# Designing a nanobody against a DUF4123 protein

Our target was a DUF4123 domain-containing protein from Schleiferilactobacillus.

Target sequence: MTTLITVLGSAEYLHSKQANLPASRLLVPWHDDGDALLYSVTNRTLPQFSAAAYFSETNRLGIFGLDDFYHFWYLHFKRTDNALFNNALTPAFLQNILNQTGAAGLWLGQSATEKRAWLMILAVQEPPLAGGHLRDQAPAQMQDYIERSRHSLSGFFAHVYITEEKANAIRSTGEPAAPTA

Starting nanobody, numbered sequentially rather than by an antibody scheme: EVQLVESGGGVVQPGRSLRLSCAASGFTFSSYEMHWVRQAPGKGLEWIGNINTKGNAYYNPSLKSLVTISRDDSTNTLYLQMNSLRAEDTAIYYCARPGDEGTLDLGDDYFGSWGKGTLVTVSS

Here is the predicted structure of the unmutated complex.
């Protein structure tokens, strides 16, 4: 069983926690004031962390480059919509998400603790355009599920991250970050 | 110890087809998703596709029409069928397995095991 583990916080705090989360990567928000995200993916049982979120992997496609933009989509559904979404997760549907968004990678998992909650992660080489969202490039069926998620009690949330490695490379070269909204 | 050994590479003419194999040992092959990646001379790694433990394959959108990935869990073998080969398909082709711990990215932690690669040269 493959699990994705996330911990949110300041980059300084998360660096202090990396010793307790083996083989992890720090993601920092892209042009946003939000928390950084430390994550790891494991097939092994890990000690529980009280501040961590856990997602059971259902699908993994493609690759996640160190220089990619990581779009995190948190999806929550009412019961009937969740059943529809779960049944829609065919190879053709997921491949079509890659095709239409231009993503090089897609990861999907279900929350281990929150009912009818999912995390979708898309790795995209192109920087986010100002005034636009990657979800607007998704297939119509996926956009419909995002809209259904917005109308659930817990809603839909999206964040864009880059790796700490990419952020460090930008600082070392003095190059400005790519434009974003 | 995990071992992945690619074979089936060689020199082929444009428009021809080629089937690559990856022999796996040292782990429960049927329990892991498996990947094909390639590296053209002087270029970075390019993901070709993967196949999950249920036999569902997913492909790089720019390459889907060229390739088919399959697996045979009874022989611990991963396959890549490539059709209508072009000169730009010249590369070293690798099979890879995700590590038991790591991240999603192509840093040191994602592919825990790599094959040695097999060279495909598409040349007239």
């Amino acid at each position: 069983m493959t699990t994705l583990i996330t911990v949110l916080g300041s980059a300084e705090y998360l660096h202090s926690k990396q010793a307790n989360l083996p083989a992890s990567r720090l993601l920092v928000p892209w042009h946003d004031d939000g928390d950084a995200l430390l994550y790891s993916v494991t097939n092994r049982t890990l000690p529980q962390f009280s501040a961590a979120a856990y997602f059971s992997e259902t699908n993994r496609l493609g690759i996640f480059g160190l220089d990619d933009f990581y779009h995190f989509w948190y999806l929550h559904f009412k019961r009937t919509d969740n059943a529809l979404f779960n049944n829609a997760l065919t190879p053709a549907f997921l491949q079509n998400i890659l095709n239409q968004t231009g993503a090089a990678g897609l990861w999907l998992g279900q929350s281990a603790t929150e009912k009818r909650a999912w995390l979708m992660i898309l790795a995209v080489q192109e920087p986010p355009l100002a005034g636009g969202h990657l979800r607007d490039q998704a297939p119509a069926q996926m956009q419909d599920y995002i809209e259904r998620s917005r109308h659930s009690l817990s809603g839909f949330f999206a964040h864009v991250y880059i790796t700490e490695e990419k952020a460090n490379a930008i600082r070392s070269t003095g190059e400005p970050a790519a434009p974003t909204a | 110890e995990v071992q992945l050994v690619e074979s089936g590479g060689g020199v082929v003419q444009p428009g021809r087809s080629l089937r690559l194999s990856c022999a796996a040992s040292g782990f429960t092959f049927s329990s892991y998703e498996m990947h094909w990646v390639r590296q053209a001379p002087g270029k970075g790694l390019e993901w070709i596709g993967n196949i999950n433990t249920k036999g569902n394959a997913y492909y790089n959108p720019s390459l889907k029409s060229l390739v088919t990935i399959s697996r045979d869990d009874s022989t611990n073998t991963l396959y890549l069928q490539m059709n209508s080969l072009r000169a730009e398909d010249t590369a070293i082709y690798y099979c890879a397995r995700p590590g038991d711990e790591g991240t999603l990215d192509l840093g040191d932690d994602y592919f825990g095991s790599w094959g040695k690669g097999t060279l495909v040269t598409v040349s007239s």

Every structure and outcome here was predicted by computer, and none was measured.

## Trial 1: p.Glu33Asp/p.Tyr58Phe/p.Thr103Ile

We began with a mutation in each of the nanobody's binding loops. Glu33, in CDR1, formed a salt bridge with target Arg60. Tyr58, in CDR2, rested on target Leu61, Pro91 and Leu94, and Thr103, in CDR3, lay against target Ser24, Arg25 and Tyr39.

Computed binding went up, and this variant became the incumbent, the design to build on and to beat. The shorter Asp33 lost the salt bridge, Phe58 kept target Leu61 and Pro91, and Ile103 kept threonine's neighbours. Elsewhere, binder Trp47 reached target Ala104, while binder Leu104 and Tyr110 gained hydrogen bonds to the target backbone. Greasier side chains may have helped, but no single mutation could be credited.

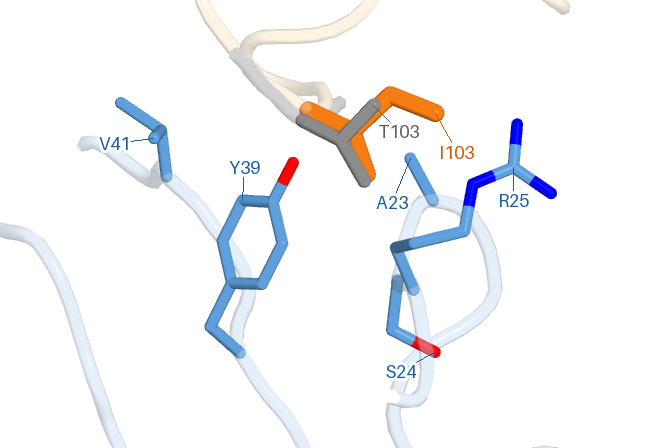
Binder p.Thr103Ile, with the old side chain in gray, the new in orange, and target residues including Ser24, Arg25 and Tyr39 in blue. Dashes in these pictures mark polar contacts in a single prediction; some don't hold up in repeat predictions, and the text doesn't count them.

## Trial 2: p.Leu104Met

Leu104, in CDR3, nestled among target Tyr39, Val41, Arg60, Phe64 and Trp107, its backbone hydrogen-bonded to Tyr39 and Phe64.

With methionine, predicted binding was essentially unchanged, so leucine stayed. Met104 lost the hydrogen bonds and the Arg60 contact but kept the hydrophobic partners. That suggested nonpolar bulk mattered more here than exact shape.

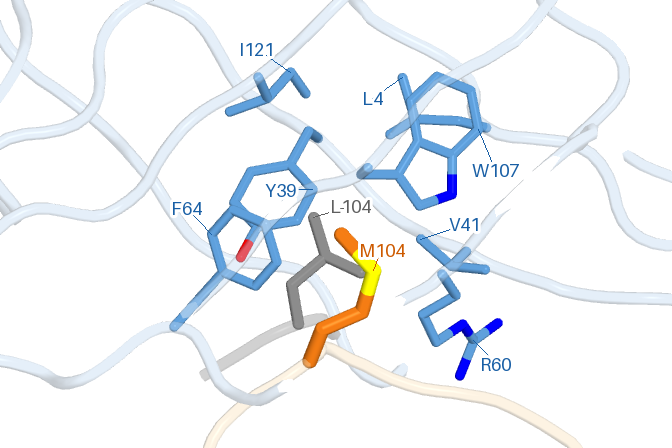
Binder p.Leu104Met among target Tyr39, Val41, Arg60, Phe64 and Trp107.

## Trial 3: p.Ile103Thr/p.Gly107Ser/p.Asp108Ile

Within CDR3, Ile103 touched target Ser24, Arg25 and Tyr39, Gly107 grazed target Arg25 and Leu66, and Asp108 had no lasting partner.

Computed binding held level, and the incumbent remained. Thr103 met the same residues as isoleucine, while neither Ser107 nor Ile108 settled on the target. This pose seemed to accept either branched residue at 103, although offsetting effects could not be excluded.

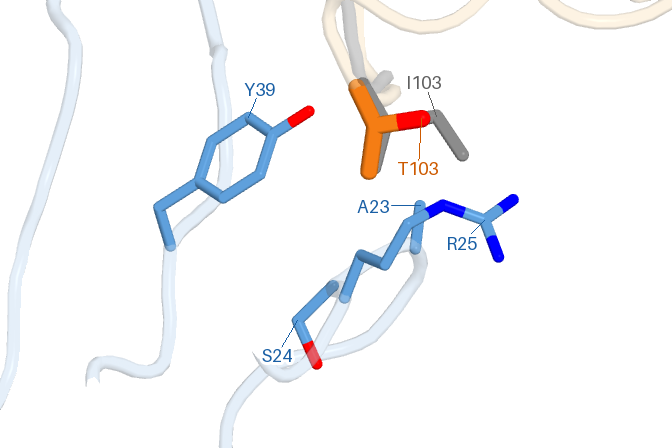
Binder p.Ile103Thr beside target Ala23, Ser24, Arg25 and Tyr39.

## Trial 4: p.Leu106Asp

Next came binder Leu106, which leaned on target Ile63 and made a backbone-to-backbone hydrogen bond with target Phe64.

Aspartate was predicted to diminish binding severely and was discarded. The nanobody could no longer be placed reliably, so there were no new contacts to read. The likely cause was a charge against a greasy surface, where a carboxylate would shed water and get little in return.

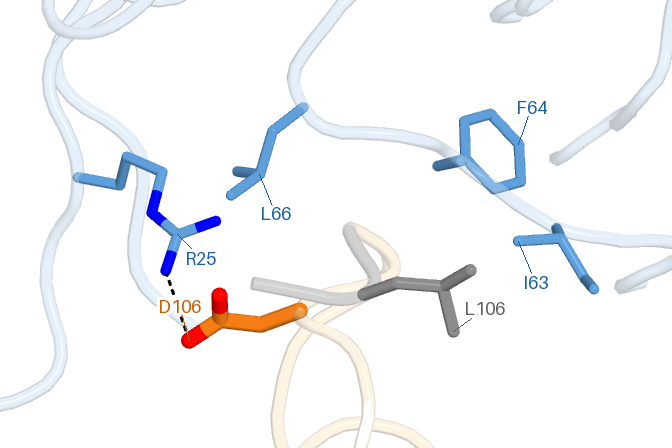
Binder p.Leu106Asp with target Arg25, Ile63, Phe64 and Leu66.

## Trial 5: p.Asp100Ser

Asp100, near the start of CDR3, only brushed target Thr42 and Asn43.

Predicted binding was stronger with serine, which was carried forward. The backbone of Ser100 hydrogen-bonded to target Asn43, and binder Trp47 picked up target Leu98, though binder Leu104 lost its backbone bond to target Phe64. A small neutral residue probably sat more comfortably here than a charge with no partner on the target.

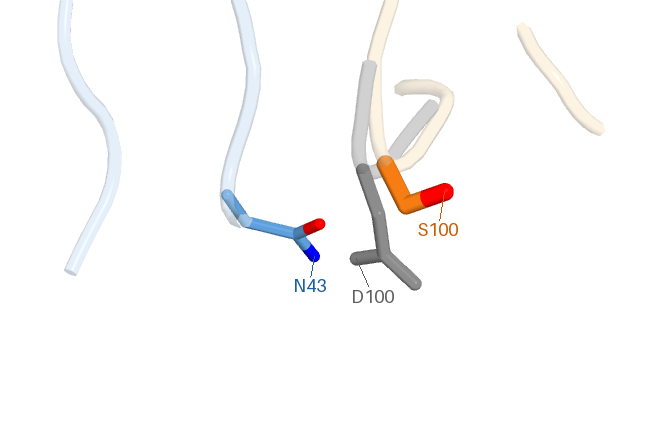
Binder p.Asp100Ser next to target Asn43.

## Trial 6: p.Gly107Trp/p.Asp108Ala

In the incumbent, Gly107 made only glancing contact with target Arg25, and Asp108 still held nothing steadily.

The pair was predicted to boost binding, and both mutations were kept. The pose shifted, with binder Trp107 lying across target Phe64, Gly65 and Leu66, and Ala108 meeting target Ile63. Binder Glu101 gave up its salt bridge to target Arg44. Covering more hydrophobic surface plausibly outweighed that loss, though adding the ring and removing the charge were not tested separately.

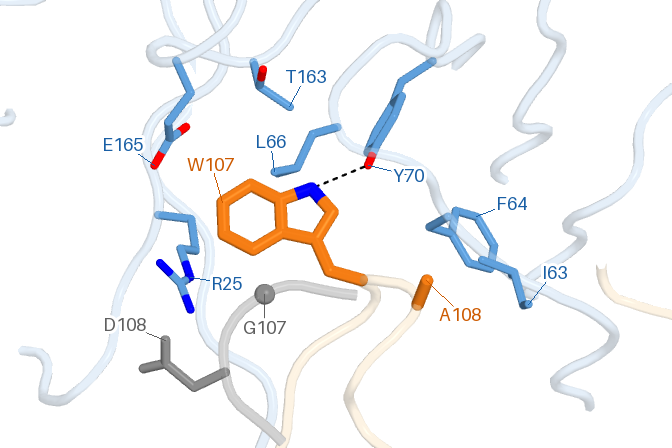
Binder p.Gly107Trp/p.Asp108Ala near target Ile63, Phe64 and Leu66, with the old binder laid onto the new pose.

## Trial 7: p.Asn50Arg/p.Tyr110Ile

Asn50, in CDR2, skimmed target Arg60, Leu61 and Gly62, while Tyr110, in CDR3, pressed against that same arginine.

Computed binding went down sharply, and neither mutation survived. No dependable complex emerged to explain why. One possibility was that the long, positive Arg50 crowded the interface and repelled target Arg60, but the change at 110 could also have contributed.

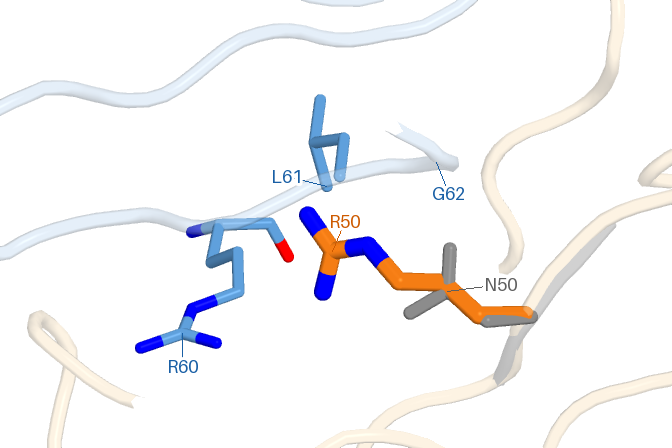
Binder p.Asn50Arg near target Arg60, Leu61 and Gly62, with the variant laid onto the earlier pose.

## Trial 8: p.Trp107Tyr/p.Tyr110Arg

Going in, binder Trp107 covered target Phe64, Gly65 and Leu66, and binder Tyr110 rested on target Arg60.

Predicted binding was stronger, giving us a new incumbent. The pose moved again. Tyr107 fitted among target Arg25, Tyr39, Phe64 and Tyr70 and hydrogen-bonded to Tyr39. Arg110 bonded to the backbone of target Ser24, despite lying near the like-charged Arg25, and binder Ile103 gained target Tyr39 and Trp107. Tyrosine's ring and hydroxyl may have suited this partly polar patch, but its share could not be separated from that of Arg110.

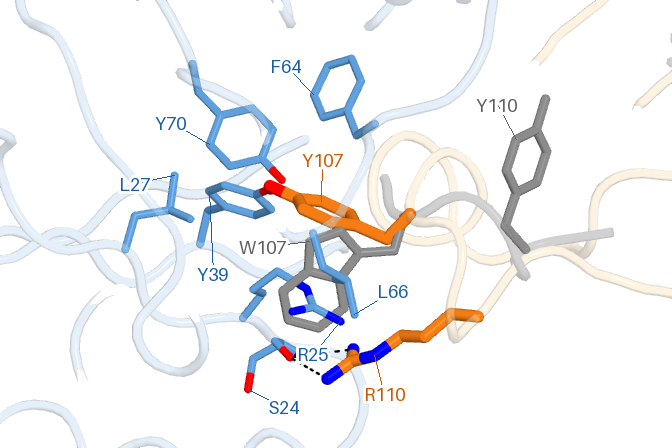
Binder p.Trp107Tyr/p.Tyr110Arg with target Ser24, Arg25, Tyr39, Phe64 and Tyr70.

## Trial 9: p.Glu101Tyr/p.Tyr107Glu/p.Asp109Tyr

Binder Glu101 lightly touched target Ala23, Val41 and Arg60, and Tyr107 occupied the largely aromatic site just described. Binder Asp109 formed a salt bridge with target Arg25, contacted Leu66 and sat near the target's negative Glu165.

Predicted binding was far weaker, and the incumbent stood. Glu107 scarcely reached target Arg25 and Tyr39, Tyr109 lay on target Ile63 with no salt bridge, and Tyr101 merely grazed target Val41. Losing the ring at 107, the charge pair at 109, or both probably did the damage, and rings added elsewhere did not compensate.

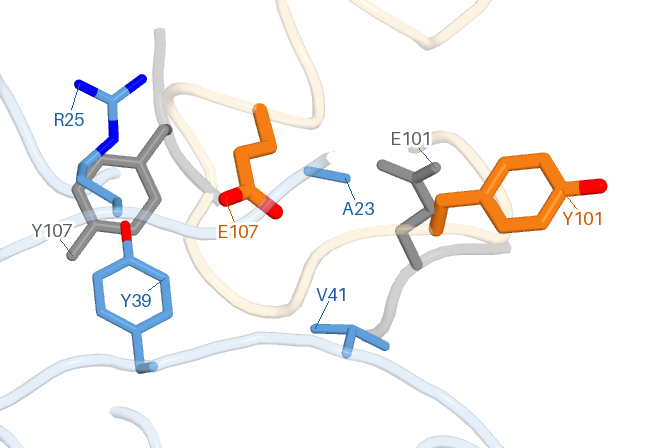
Binder p.Glu101Tyr/p.Tyr107Glu near target Ala23, Arg25, Tyr39 and Val41, with the old binder laid onto the new pose.

## Trial 10: p.Tyr59Asn/p.Leu106Arg

Tyr59, in CDR2, used its backbone to hydrogen-bond to target Gln95. Binder Leu106 by now sat among target Arg60, Phe64 and Trp107, still bonded to the Phe64 backbone.

Computed binding went down steeply, and the variant was dropped. It yielded no trustworthy arrangement to inspect. Given the earlier aspartate result, suspicion fell on Arg106, which would have put a positive charge in a greasy site beside target Arg60, though Asn59 was never tested alone.

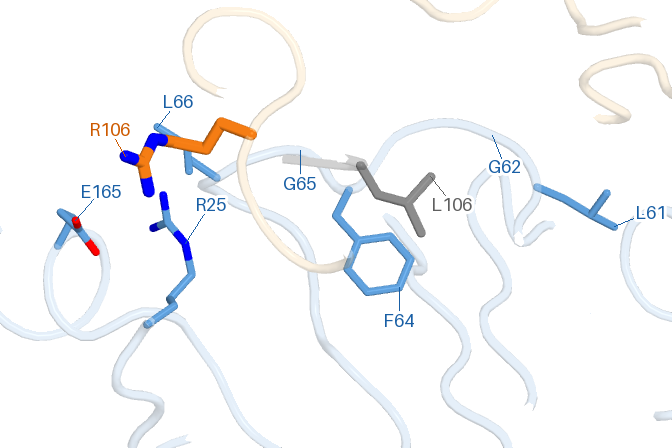
Binder p.Leu106Arg near target Arg25, Phe64 and Leu66, with the variant laid onto the earlier pose.

## Trial 11: p.Tyr59Gln

Here binder Tyr59 changed on its own. Its contact was that backbone hydrogen bond to target Gln95.

Computed binding hardly moved, and tyrosine was retained. Gln59 made the same bond, although neighbouring Phe58 lost touch with target Leu94. A contact made through the main chain presumably left the side chain fairly free to vary.

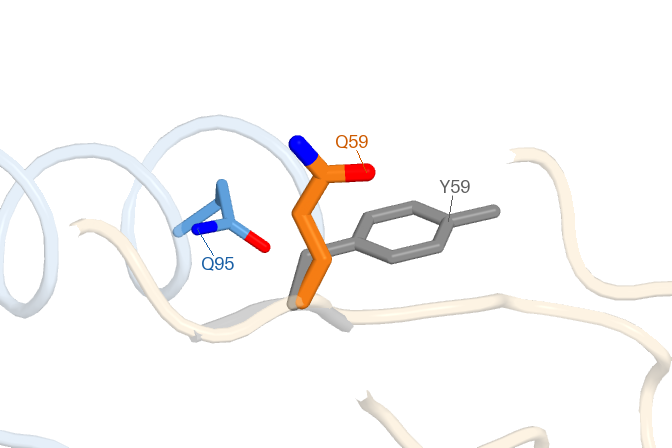
Binder p.Tyr59Gln beside target Gln95.

## Trial 12: p.Phe58Val/p.Gly102Gln/p.Asp109Tyr

Binder Phe58 covered target Leu61, Pro91 and Leu94. The backbone of binder Gly102 hydrogen-bonded to target Arg60, and Asp109 paired with target Arg25.

Together, these mutations were predicted to diminish binding greatly, and none was kept. Without a credible pose, contacts could not settle the cause. Valine may have been too short for the hydrophobic patch, and glutamine may have crowded the loop. Tyr109 also removed the salt-bridging charge, as in trial 9.

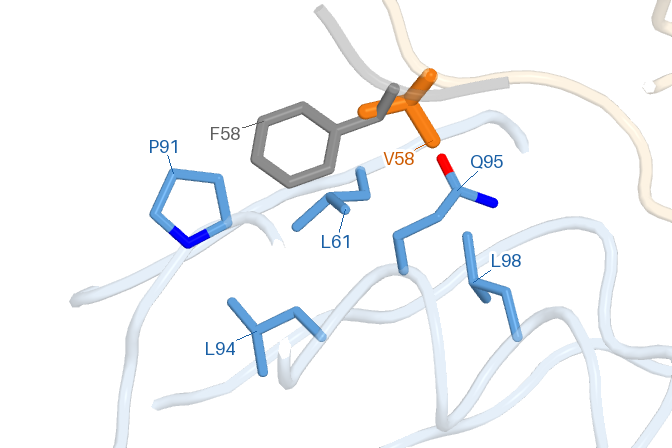
Binder p.Phe58Val facing target Leu61, Pro91 and Leu94.

## Trial 13: p.Phe58Tyr/p.Tyr59Ile/p.Leu106Asn

Again, binder Phe58 lay on the patch around target Pro91, Tyr59 bonded to target Gln95, and Leu106 contacted target Arg60, Phe64 and Trp107.

Predicted binding was much weaker, leaving the incumbent in place. The variant's position on the target was uncertain. Tyrosine at 58 had been accommodated in the starting design, and 59 had tolerated glutamine, so Asn106 was the likeliest culprit. By that reasoning, even an uncharged polar group was a poor substitute for leucine.

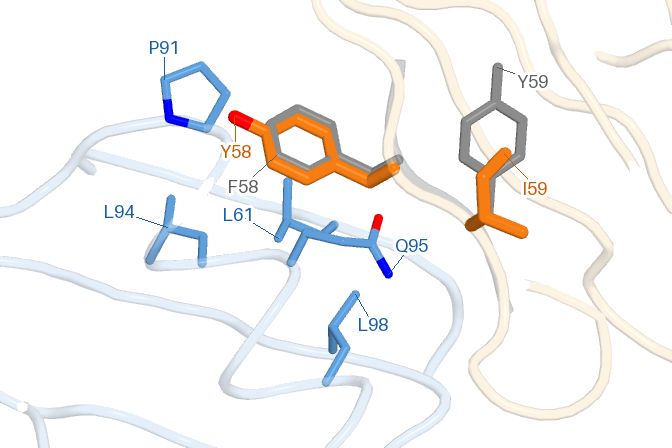
Binder p.Phe58Tyr/p.Tyr59Ile with target Leu61, Pro91, Leu94, Gln95 and Leu98.

## Trial 14: p.Gly102Ala/p.Arg110Lys/p.Phe111Asn

In CDR3, Gly102 bonded to target Arg60, Arg110 bonded to the backbone of target Ser24, and Phe111 leaned on target Ile63.

Predicted binding came out about the same, so nothing was adopted. In a shifted pose, Ala102 just brushed target Val41 and Arg60, while Lys110 and Asn111 had no consistent partners. Binder Leu104 took over from Ile103 against target Trp107. The contacts did not explain why the losses cost so little, but the replaced residues appeared dispensable.

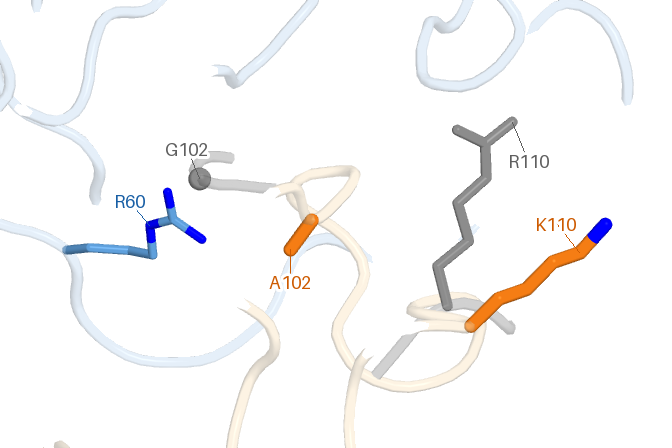
Binder p.Gly102Ala/p.Arg110Lys with target Arg60, the old binder laid onto the new pose.

## Trial 15: p.Gly102Glu/p.Leu106Trp

Both binder residues met target Arg60, Gly102 through its backbone and Leu106 while also touching target Phe64 and Trp107.

Computed binding went down, though less than with the other replacements of Leu106, and the incumbent stayed. Trp106 kept the backbone bond and contacted target Tyr39, Phe64 and Ile121. Glu102 lost the Arg60 bond and only skimmed target Val41. A large hydrophobic residue at 106 seemed easier to accommodate than a polar one, but either its bulk or the glutamate could have caused the decline.

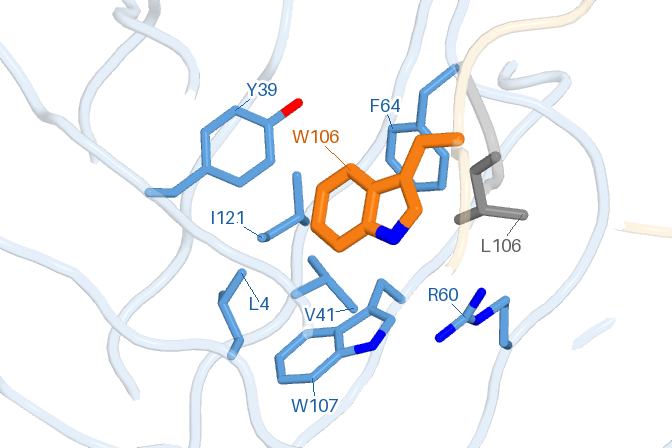
Binder p.Leu106Trp among target Tyr39, Arg60, Phe64, Trp107 and Ile121.

## What the predictions favored

The best design was the one from trial 8, carrying p.Glu33Asp/p.Tyr58Phe/p.Asp100Ser/p.Thr103Ile/p.Gly107Tyr/p.Asp108Ala/p.Tyr110Arg. Its predicted binding was far stronger than the starting nanobody's, and its interface was modelled with confidence.

Final sequence: EVQLVESGGGVVQPGRSLRLSCAASGFTFSSYDMHWVRQAPGKGLEWIGNINTKGNAFYNPSLKSLVTISRDDSTNTLYLQMNSLRAEDTAIYYCARPGSEGILDLYADRFGSWGKGTLVTVSS

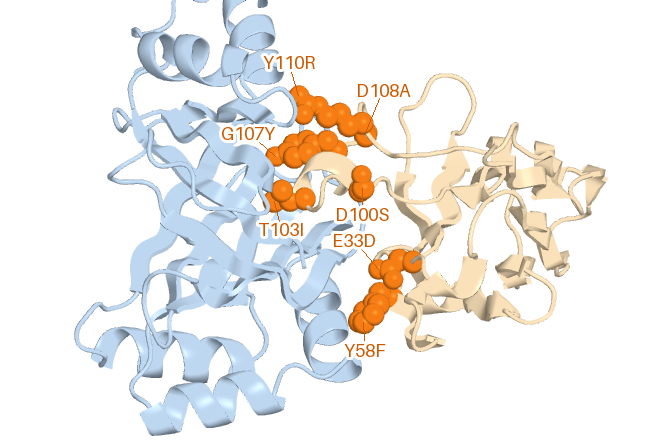
The whole final complex, with the target in pale blue, the binder in pale orange and side chains that differ from the start as orange spheres.

So what did this target want? Above all, the predictions favored a hydrophobic stretch of CDR3 against target Tyr39, Val41, Phe64 and Trp107. Binder Leu106 had the clearest support, with Ile103 and Leu104 alongside it, and methionine was tolerated at 104 in an earlier pose. They also favored an aromatic residue at binder position 107, with tyrosine in the best design, and small neutral residues at 100 and 108, although only Ser100 was tested alone.

A second hydrophobic area involved binder Phe58 on target Leu61, Pro91 and Leu94, with the unmutated framework residues Trp47 and Pro61 around target Leu98. Binder Asp105 and Asp109 paired with target Arg60 and Arg25, respectively, and looked worth preserving, though neither was probed in isolation. Binder positions 59, 110 and 111 allowed some variation.

The predictions argued most firmly against charged or polar residues at binder position 106. More tentatively, because these came in combinations, they disfavored glutamate at 107, tyrosine at 109, valine at 58, long side chains at 102, and an arginine at 50 facing the target's own Arg60.